# A minibinder along the strand edge of a universal stress protein

A tryptophan projects from a helix of the universal stress protein of Desulfopila sp. IMCC35006, beside the edge of a β-sheet. The starting design, a 63-residue minibinder, pairs its first strand with that edge and lays its second helix near the target's N-terminal loop. All structures and outcomes here are computed predictions, untested by experiment.

Target sequence: MIRRGIPMKNIQRIVVGIDFSDYSPKILEYASWVAENNSAEIVAVNVINQTRIEEVAADLNDEHFTSEVVQKFIQDETQKRQQQLTELLPQWVSAEVSFRTVVKNGIPYEQILQVVDDEKADILVISSRGRTNFQDYMFGTTAEKIFRHSPISVLSCNLL

Starting binder: DEDDKDSYYRARIFLNPEKKTFTVEIIRYNADGERLKIEKTEESDDLNELYKFVQEFRKEVGQ

The predicted pose of the binder on its target:
């Protein structure tokens, strides 16, 4: 059916979910290959998990003003993760592929899907399975929630 | 076929790195988010063909 004369969009924008796990380099490699074949742009997204933010807030609740300290944590963590993405992507994304980086905070699957909507992404790339990172539980249960809720096709890499 | 008005479809694509092929599964869910069945499966070495396959399916079902 896809070969009929119905107007179709090509893949022009790819969102890639990055949790800095051992799977992130290979996911970027596959996303780069897809982007290169389509002259598409990559948007790499990382999410500062709401659970981590809540842990910081809980540690401060009885002894310190929490709002300003939590906000500084988010700002510092955002800057750190932005730098990590900027260092990681050129190692695995072809020089011919344009990319951008985004750091969000909140519930991972919700924030990833928000970026998909904001960027008008054509496809979302994530790891399908893997060991849960102690600091971030991004892939595993996050992948299941993405599969349930994503309005666009999800490329999940079956690695390892 | 289940004609649940509130059911919905999701597409996931798997990469087989040994074969360098992709497989799409279009999965039907009920309104409670329970997986009902794999509605369609297609394989290709061209991701764009599978992307378009999903677009056509969504158009056919009004989603």
């Amino acid at each position: 059916m896809i070969r009929r004369g119905i107007p179709m969009k090509n893949i022009q924008r790819i969102v890639v979910g990055i949790d800095f796990s051992d799977y992130s380099p290979k996911i970027l490699e596959y996303a780069s290959w897809v982007a290169e074949n389509n002259s598409a742009e990559i948007v790499a997204v990382n999410v500062i998990n709401q659970t981590r933010i809540e842990e910081v807030a809980a540690d401060l609740n009885d002894e310190h003003f929490t709002s300003e300290v939590v906000q500084k944590f988010i700002q510092d963590e955002t800057q750190k993760r932005q730098q990590q993405l900027t260092e990681l992507l050129p190692q695995w994304v072809s020089a011919e592929v344009s990319f951008r980086t985004v750091v969000k905070n909140g519930i991972p699957y919700e924030q990833i899907l928000q970026v998909v909507d904001d960027e008008k992404a054509d496809i979302l790339v994530i790891s399908s399975r893997g060991r849960t990172n102690f600091q971030d539980y991004m892939f595993g249960t996050t992948a299941e929630k993405i599969f349930r809720h994503s309005p666009i096709s999800v490329l999940s890499c079956n690695l390892l | 076929d289940e004609d649940d008005k509130d059911s919905y479809y999701r597409a996931r694509i798997f990469l087989n790195p040994e074969k360098k092929t992709f497989t799409v599964e279009i999965i039907r869910y009920n309104a409670d988010g329970e997986r009902l069945k794999i509605e369609k499966t297609e394989e290709s070495d061209d991701l764009n063909e599978l992307y378009k396959f999903v677009q056509e399916f969504r158009k056919e079902v009004g989603q």

Each variant is made from the current lead and compared with it, beginning with the starting design. Mutations are always in the binder.

## The paired strand and its flanks

The first variant has threonine in place of Ile13, which forms backbone hydrogen bonds with the target's Val154 and Ser156 and rests its side chain on Leu155. The mutation is predicted to weaken binding, and the model no longer places the binder reliably. Threonine keeps isoleucine's branched shape but is smaller and polar, so the pairing probably needs hydrophobic support here.

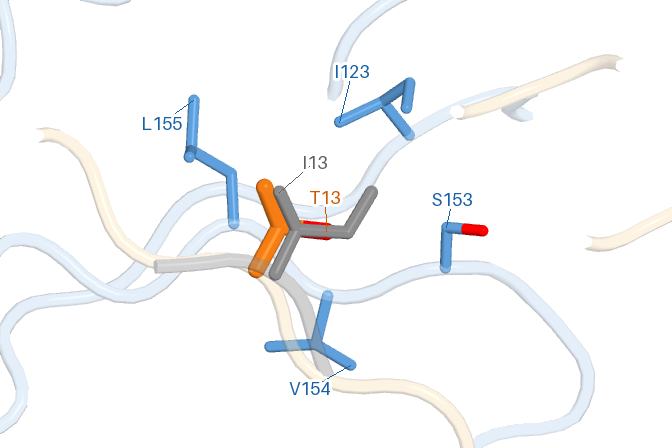
Threonine in place of Ile13 near target Val154 and Leu155, with the old side chain gray, the new one orange and target residues blue. Each close-up shows one of several predicted models, with close polar atoms joined by dashes; only those that persist from model to model count as bonds in the text.

Next, tyrosine in place of Arg10 comes with alanine in place of Leu15. The arginine lies along target residues Arg148 to Ser150, hydrogen bonding to their backbone, and the leucine touches target Tyr30. As modelled, this is probably a worse binder, with no settled position. Tyrosine cannot reproduce arginine's spread of hydrogen-bond donors and alanine has little reach, so either could be responsible.

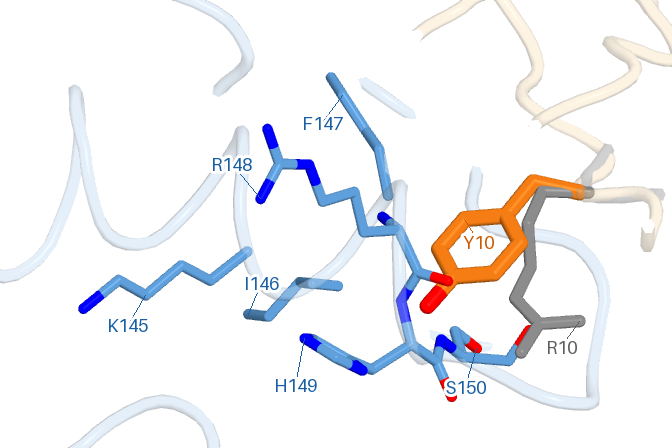
Tyrosine in place of Arg10, overlaid on the earlier pose beside target Arg148, His149 and Ser150.

Tryptophan in place of Tyr8, which grazes target Arg148, is paired with serine in place of Leu47, which sits among the target's Ile11, Val34 and Ile123. Predicted association seems to deteriorate, and the pose becomes uncertain. A small hydroxyl is a poor match for that hydrophobic cluster, though the tryptophan may contribute too.

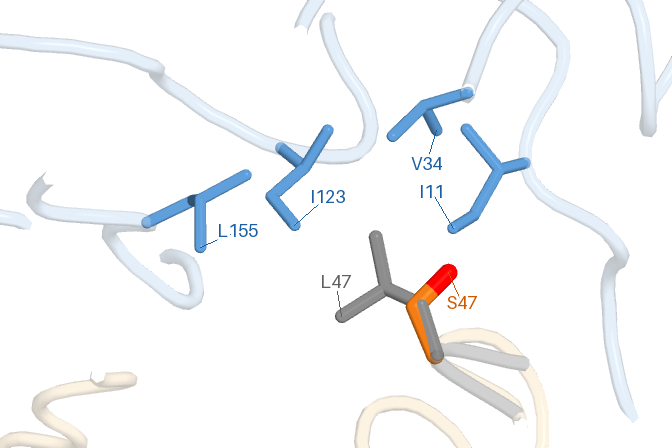
Serine in place of Leu47, overlaid on the earlier pose near target Ile11, Val34 and Ile123.

## The second helix and the phenylalanine patch

Tryptophan in place of Glu49 and leucine in place of Glu60 alter helix positions that have no lasting contact with the target. Together they weaken predicted binding and leave the docking unresolved. The contacts do not explain this.

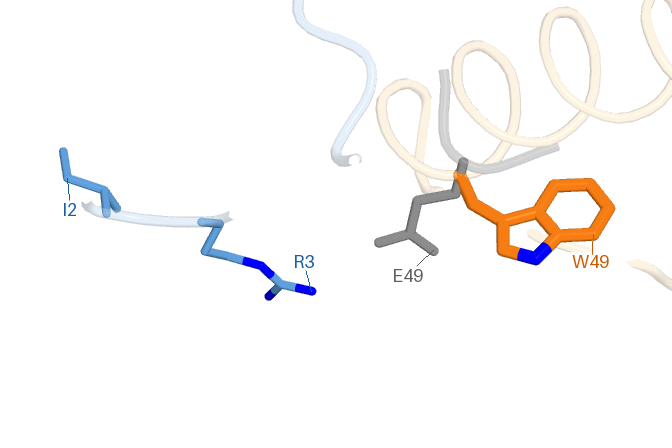
Tryptophan in place of Glu49, with target Ile2 and Arg3.

Leucine goes in place of both Arg12, which leans on target Phe147, and Val54, which brushes target Ser153. The prediction is a probably worse binder, without a dependable pose. Leucine should be chemically at home beside phenylalanine, so the difficulty may be one of shape at either position.

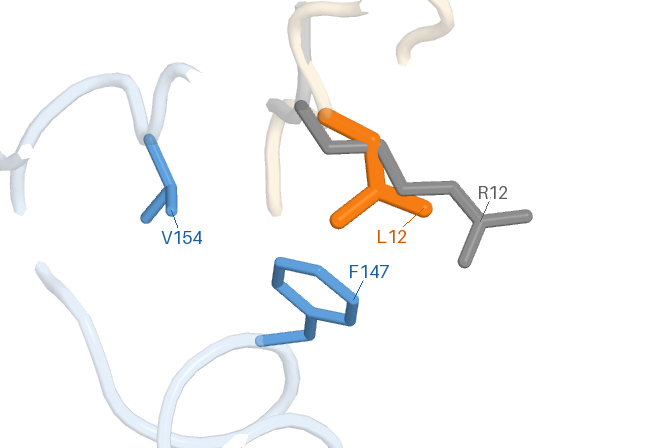
Leucine in place of Arg12, overlaid on the earlier pose by target Phe147 and Val154.

Another variant has aspartate in place of Arg12, the neighbour of target Phe147, and threonine in place of Gln55, which touches target Met8. Modelled association again seems to deteriorate, and no clear arrangement emerges. A short carboxylate offers an aromatic ring little surface, and threonine is less suited to a helix than glutamine; either may matter.

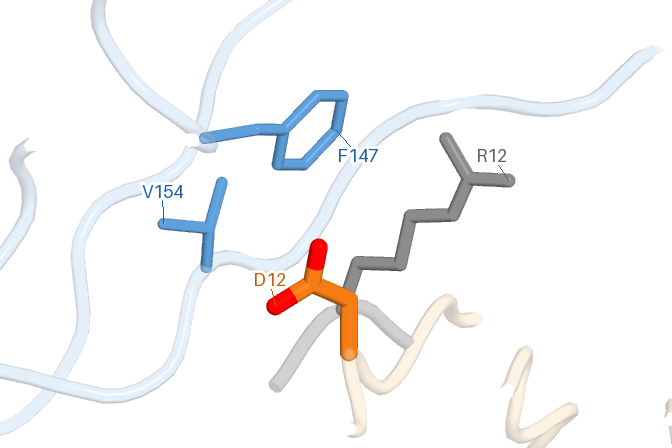
Aspartate in place of Arg12, near target Phe147 and Val154.

Leucine in place of Tyr51 accompanies aspartate in place of Lys59. The tyrosine contacts target Ile11 and hydrogen bonds to Asp122, while the lysine reaches target Ile6. The pair is expected to weaken binding, and the binder's placement is in doubt. Leucine has no polar group for this partly polar pocket, and aspartate lacks lysine's long aliphatic stem.

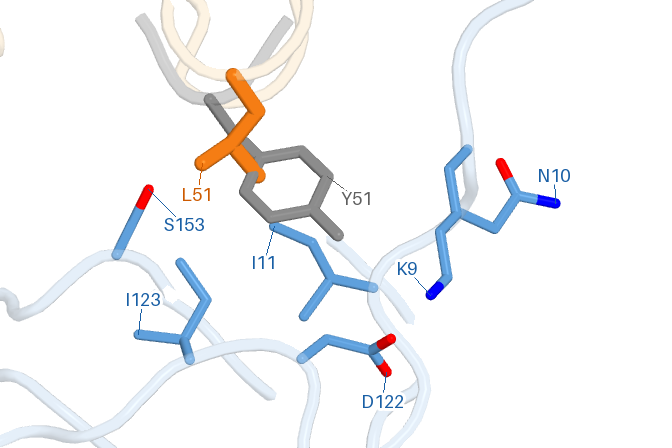
Leucine in place of Tyr51, among target Lys9, Ile11 and Asp122.

Histidine in place of Tyr51 is then combined with methionine in place of Arg58. The tyrosine sits against target Ile11 and Asp122; the arginine touches target Ile152 and hydrogen bonds to the backbone of Pro151. By prediction this is probably a far better binder, and it becomes the current lead. His51 keeps its predecessor's neighbours but hydrogen bonds to the backbone of target Lys9 instead of to Asp122. Met58 makes no steady contact. Elsewhere, binder Ile13 gains target Ser153 and binder Leu47 loses target Ile123. A smaller polar ring may let the helix seat better, but the gain cannot be assigned to either mutation alone.

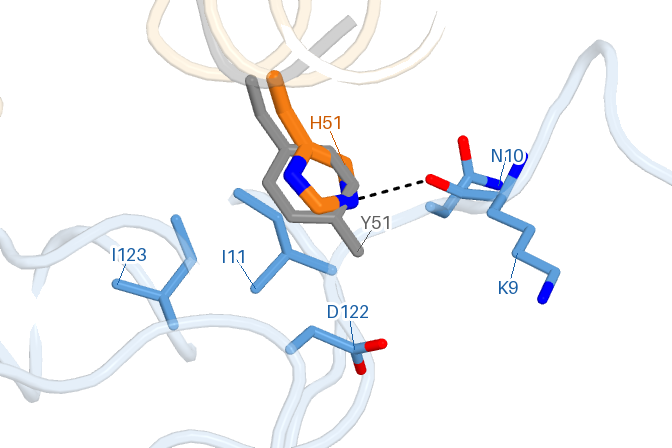
Histidine in place of Tyr51, among target Lys9, Ile11 and Asp122.

## Both faces of the binder's sheet

Alanine in place of Arg12 and valine in place of Phe22 change the residues that meet target Phe147 and the target's Trp33 and Leu155, respectively. With these, predicted association seems to deteriorate sharply, and no pose is well supported. Both side chains shrink, which likely leaves hydrophobic target surface uncovered.

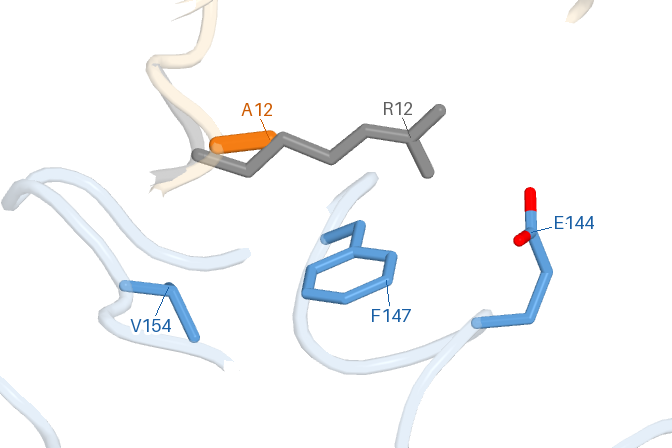
Alanine in place of Arg12, overlaid on the earlier pose near target Glu144, Phe147 and Val154.

Tyrosine goes in place of both Ala11 and Gln55. The alanine nestles against target Ser153 and pairs with the backbone of Val154, while the glutamine now only skims target Lys9. The change greatly weakens predicted binding and unsettles the docking. A large ring so close to the paired backbones could hold the strands apart, although its effect is not isolated.

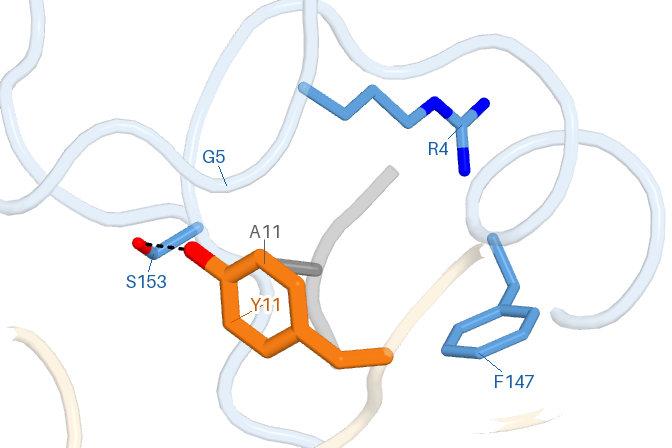
Tyrosine in place of Ala11, with target Phe147 and Ser153.

The following variant puts isoleucine in place of Arg12, against target Phe147, and tyrosine in place of Phe22, against target Trp33 and Leu155. It is probably a better binder in the model, and both mutations join the current lead. The new side chains keep the same partners, so the contacts alone do not explain the gain. Isoleucine's β-branch favours a strand more than leucine does, and tyrosine preserves the aromatic ring; either may help.

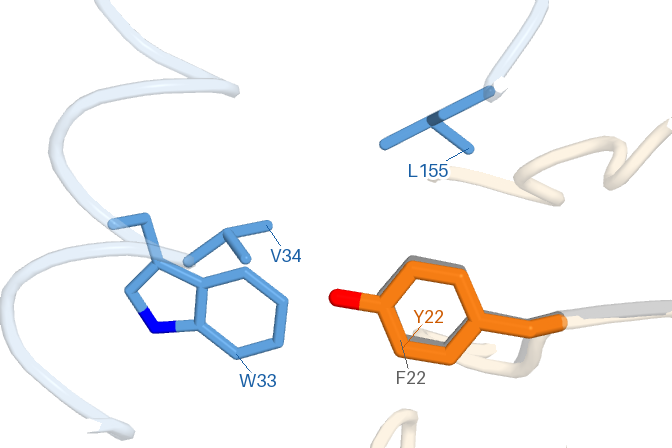
Tyrosine in place of Phe22, beside target Trp33, Val34 and Leu155.

Methionine in place of Ala11, beside target Ser153 and Val154, comes with tryptophan in place of Lys52, which touches target Met8. Computed association seems to deteriorate greatly. Met11 retains the backbone pairing and adds target Ile152, while Trp52 meets target Ile6 and Pro7 instead of Met8. Binder Asn48 and Glu49 also pick up contacts with the target's N-terminal loop. These additions do not account for the decline, though bulk at position 11 or a displaced loop might.

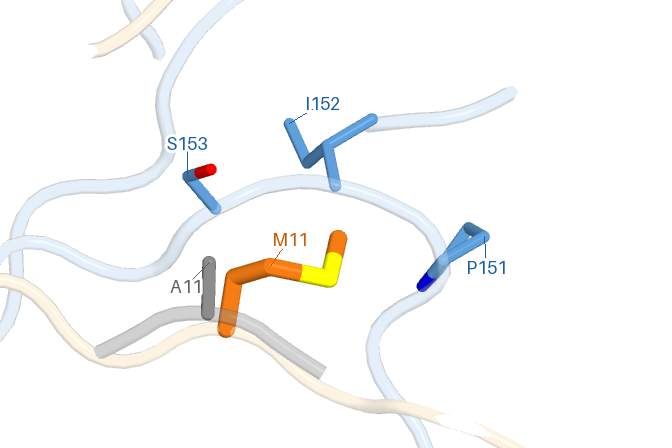
Methionine in place of Ala11, near target Pro151, Ile152 and Ser153.

Arginine in place of Ile13 and glutamate in place of Phe14 alter adjacent strand positions. The isoleucine pairs with target Val154 and Ser156 and contacts Ser153 and Leu155; the phenylalanine rests on target Ser156. Binding is predicted to weaken greatly, with no trustworthy pose. Burying charge along the paired strands is probably costly, consistent with the earlier response to a polar residue at position 13.

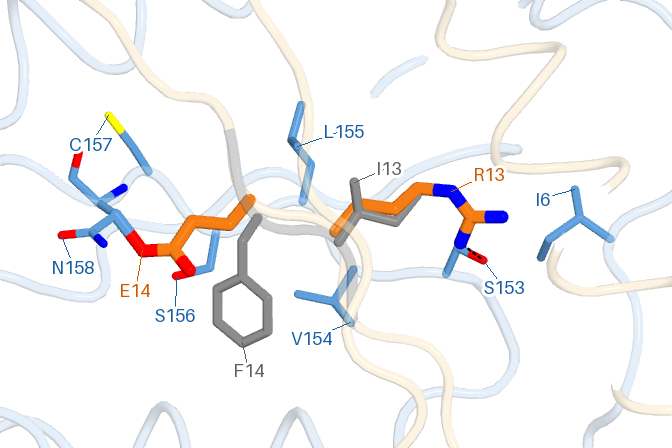
Arginine in place of Ile13 and glutamate in place of Phe14, along target residues Ser153 to Asn158.

Tryptophan in place of Ile12, on target Phe147, is tested with aspartate in place of Phe14, on target Ser156. The model makes this probably a far worse binder. Trp12 touches target Phe147 and Val154 and hydrogen bonds to Ser156, but Asp14 only grazes the target strand. Binder Leu15 gains backbone pairing with target Ser156, and binder Ile27 and Tyr29 reach target Phe147. The extra contacts do not explain the result; trading a ring for a charge at position 14 may outweigh them.

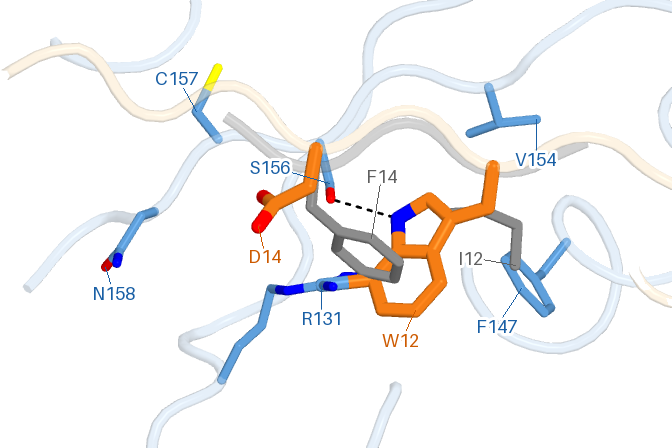
Tryptophan in place of Ile12 and aspartate in place of Phe14, near target Phe147, Val154 and Ser156.

## The polar pocket and the rim

Phenylalanine returns in place of Tyr22, next to target Trp33 and Leu155, with alanine in place of His51, next to target Ile11 and Asp122. Predicted association seems to deteriorate markedly, and the binder finds no definite position. Phenylalanine was present in earlier leads, so suspicion falls mainly on alanine, which can neither fill the pocket nor offer a side-chain hydrogen bond.

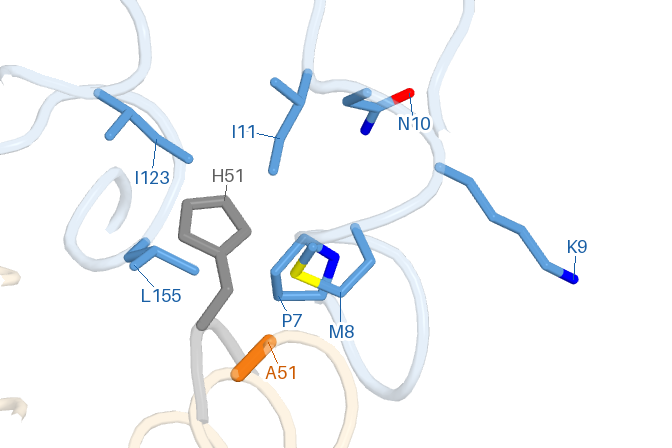
Alanine in place of His51, near target Lys9, Asn10 and Ile11.

Tryptophan in place of Phe14, which lies on target Ser156, is joined by tyrosine in place of His51, which contacts target Ile11 and Asp122. They greatly weaken predicted binding and make the pose unreliable. This fits a preference for histidine at position 51, but the larger ring at position 14 could also be at fault.

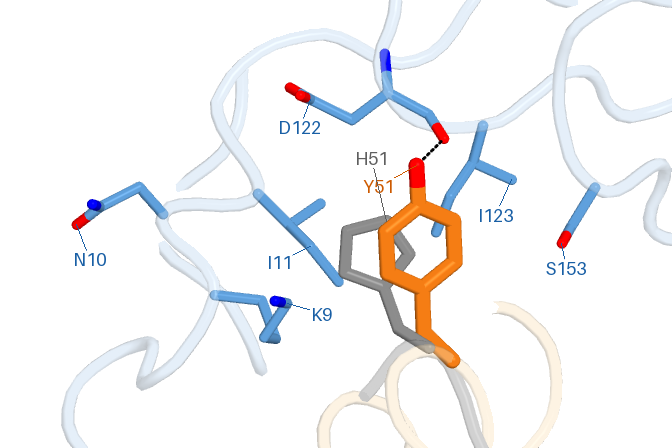
Tyrosine in place of His51, among target Lys9, Ile11 and Asp122.

Isoleucine in place of Arg35 changes a loop residue that forms a salt bridge with target Glu144. This is probably a neutral change for predicted binding, and it is not carried forward. Ile35 meets target Phe134, as binder Ile12, Phe14 and Ile27 now also do. The new hydrophobic contact may offset the lost salt bridge, or neither may matter much.

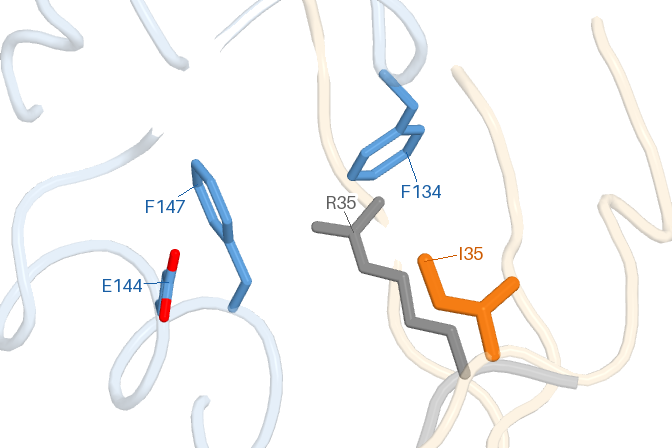
Isoleucine in place of Arg35, with target Phe134, Glu144 and Phe147.

Tyrosine in place of Arg10 appears again, now with alanine in place of Val54. The arginine hydrogen bonds to the backbone of target Arg148 and Ser150; the valine just reaches target Ser153. Modelled association seems to deteriorate steeply, leaving the placement uncertain. Both variants with Tyr10 fare poorly, which suggests those hydrogen bonds matter, though each carries another mutation.

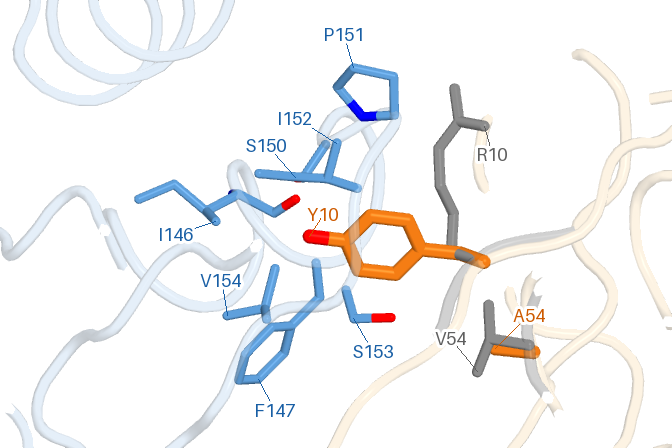
Tyrosine in place of Arg10 and alanine in place of Val54, overlaid on the earlier pose near target Phe147, Ser150 and Ser153.

Glutamine in place of Asn48 lengthens a helix residue that hydrogen bonds to target Asn38. The mutation is predicted to strengthen binding and enters the current lead. Gln48 keeps that bond, adds one to the backbone of target Ile11, and lies against target Asn10, Ile11 and Asn38. Binder Gln55 gains contact with target Met8 and a hydrogen bond to the Lys9 backbone, binder Lys20 reaches target Trp33, and binder Leu47 loses target Val34. The extra methylene probably lets the amide bridge the target's helix and loop.

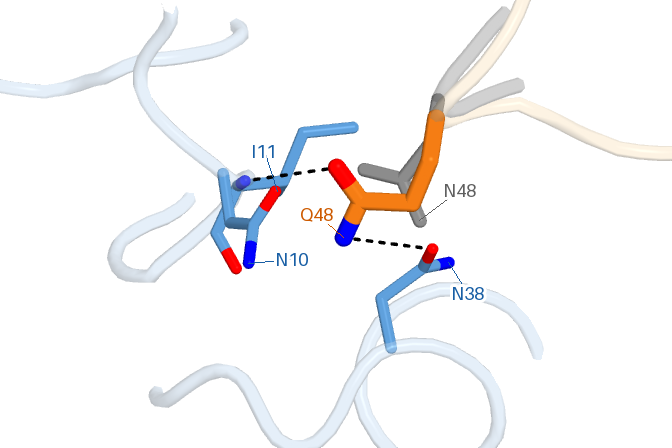
Glutamine in place of Asn48, with target Asn10, Ile11 and Asn38.

## What the target asks of a binder

The best design overall carries Ile12, Tyr22, Gln48, His51 and Met58. It is predicted to bind far better than the start, with a confidently modelled interface.

Final binder: DEDDKDSYYRAIIFLNPEKKTYTVEIIRYNADGERLKIEKTEESDDLQELHKFVQEFMKEVGQ

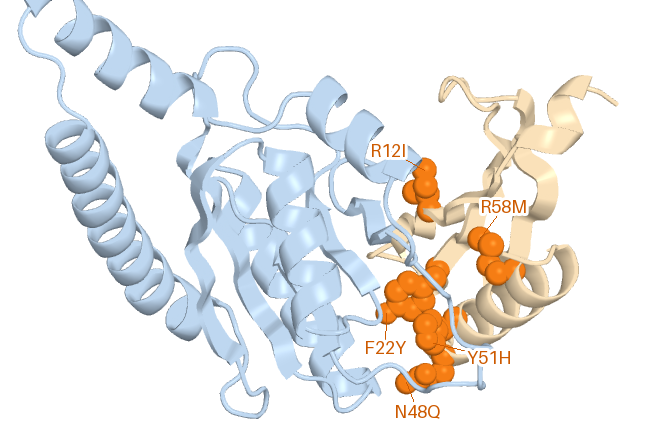
The final complex, with the target pale blue, the binder pale orange and side chains that differ from the start as orange spheres.

The predictions favor a binder strand that pairs through positions 11 and 13 with the target's Val154 and Ser156. They suggest a small residue at 11, isoleucine at 12 against target Phe147, a hydrophobic side chain at 13 against target Leu155, and phenylalanine at 14. On the flanks, they favor arginine at 10 for the target backbone around Arg148 and Ser150, and an aromatic ring at 22 for target Trp33.

On the binder's helix, the favored set is leucine at 47 against target Ile11, with glutamine at 48 and histidine at 51 hydrogen bonding to the backbone of the target's N-terminal loop. Position 35 accepts either arginine or isoleucine. Only the findings at 13, 35 and 48 rest on single mutations, so the others are more tentative.

The predictions argue against polar or charged side chains at 13, acids at 12 or 14, bulk at 11, and cutting back the side chains that cover hydrophobic target surface. Large residues that add contacts do not necessarily improve predicted binding.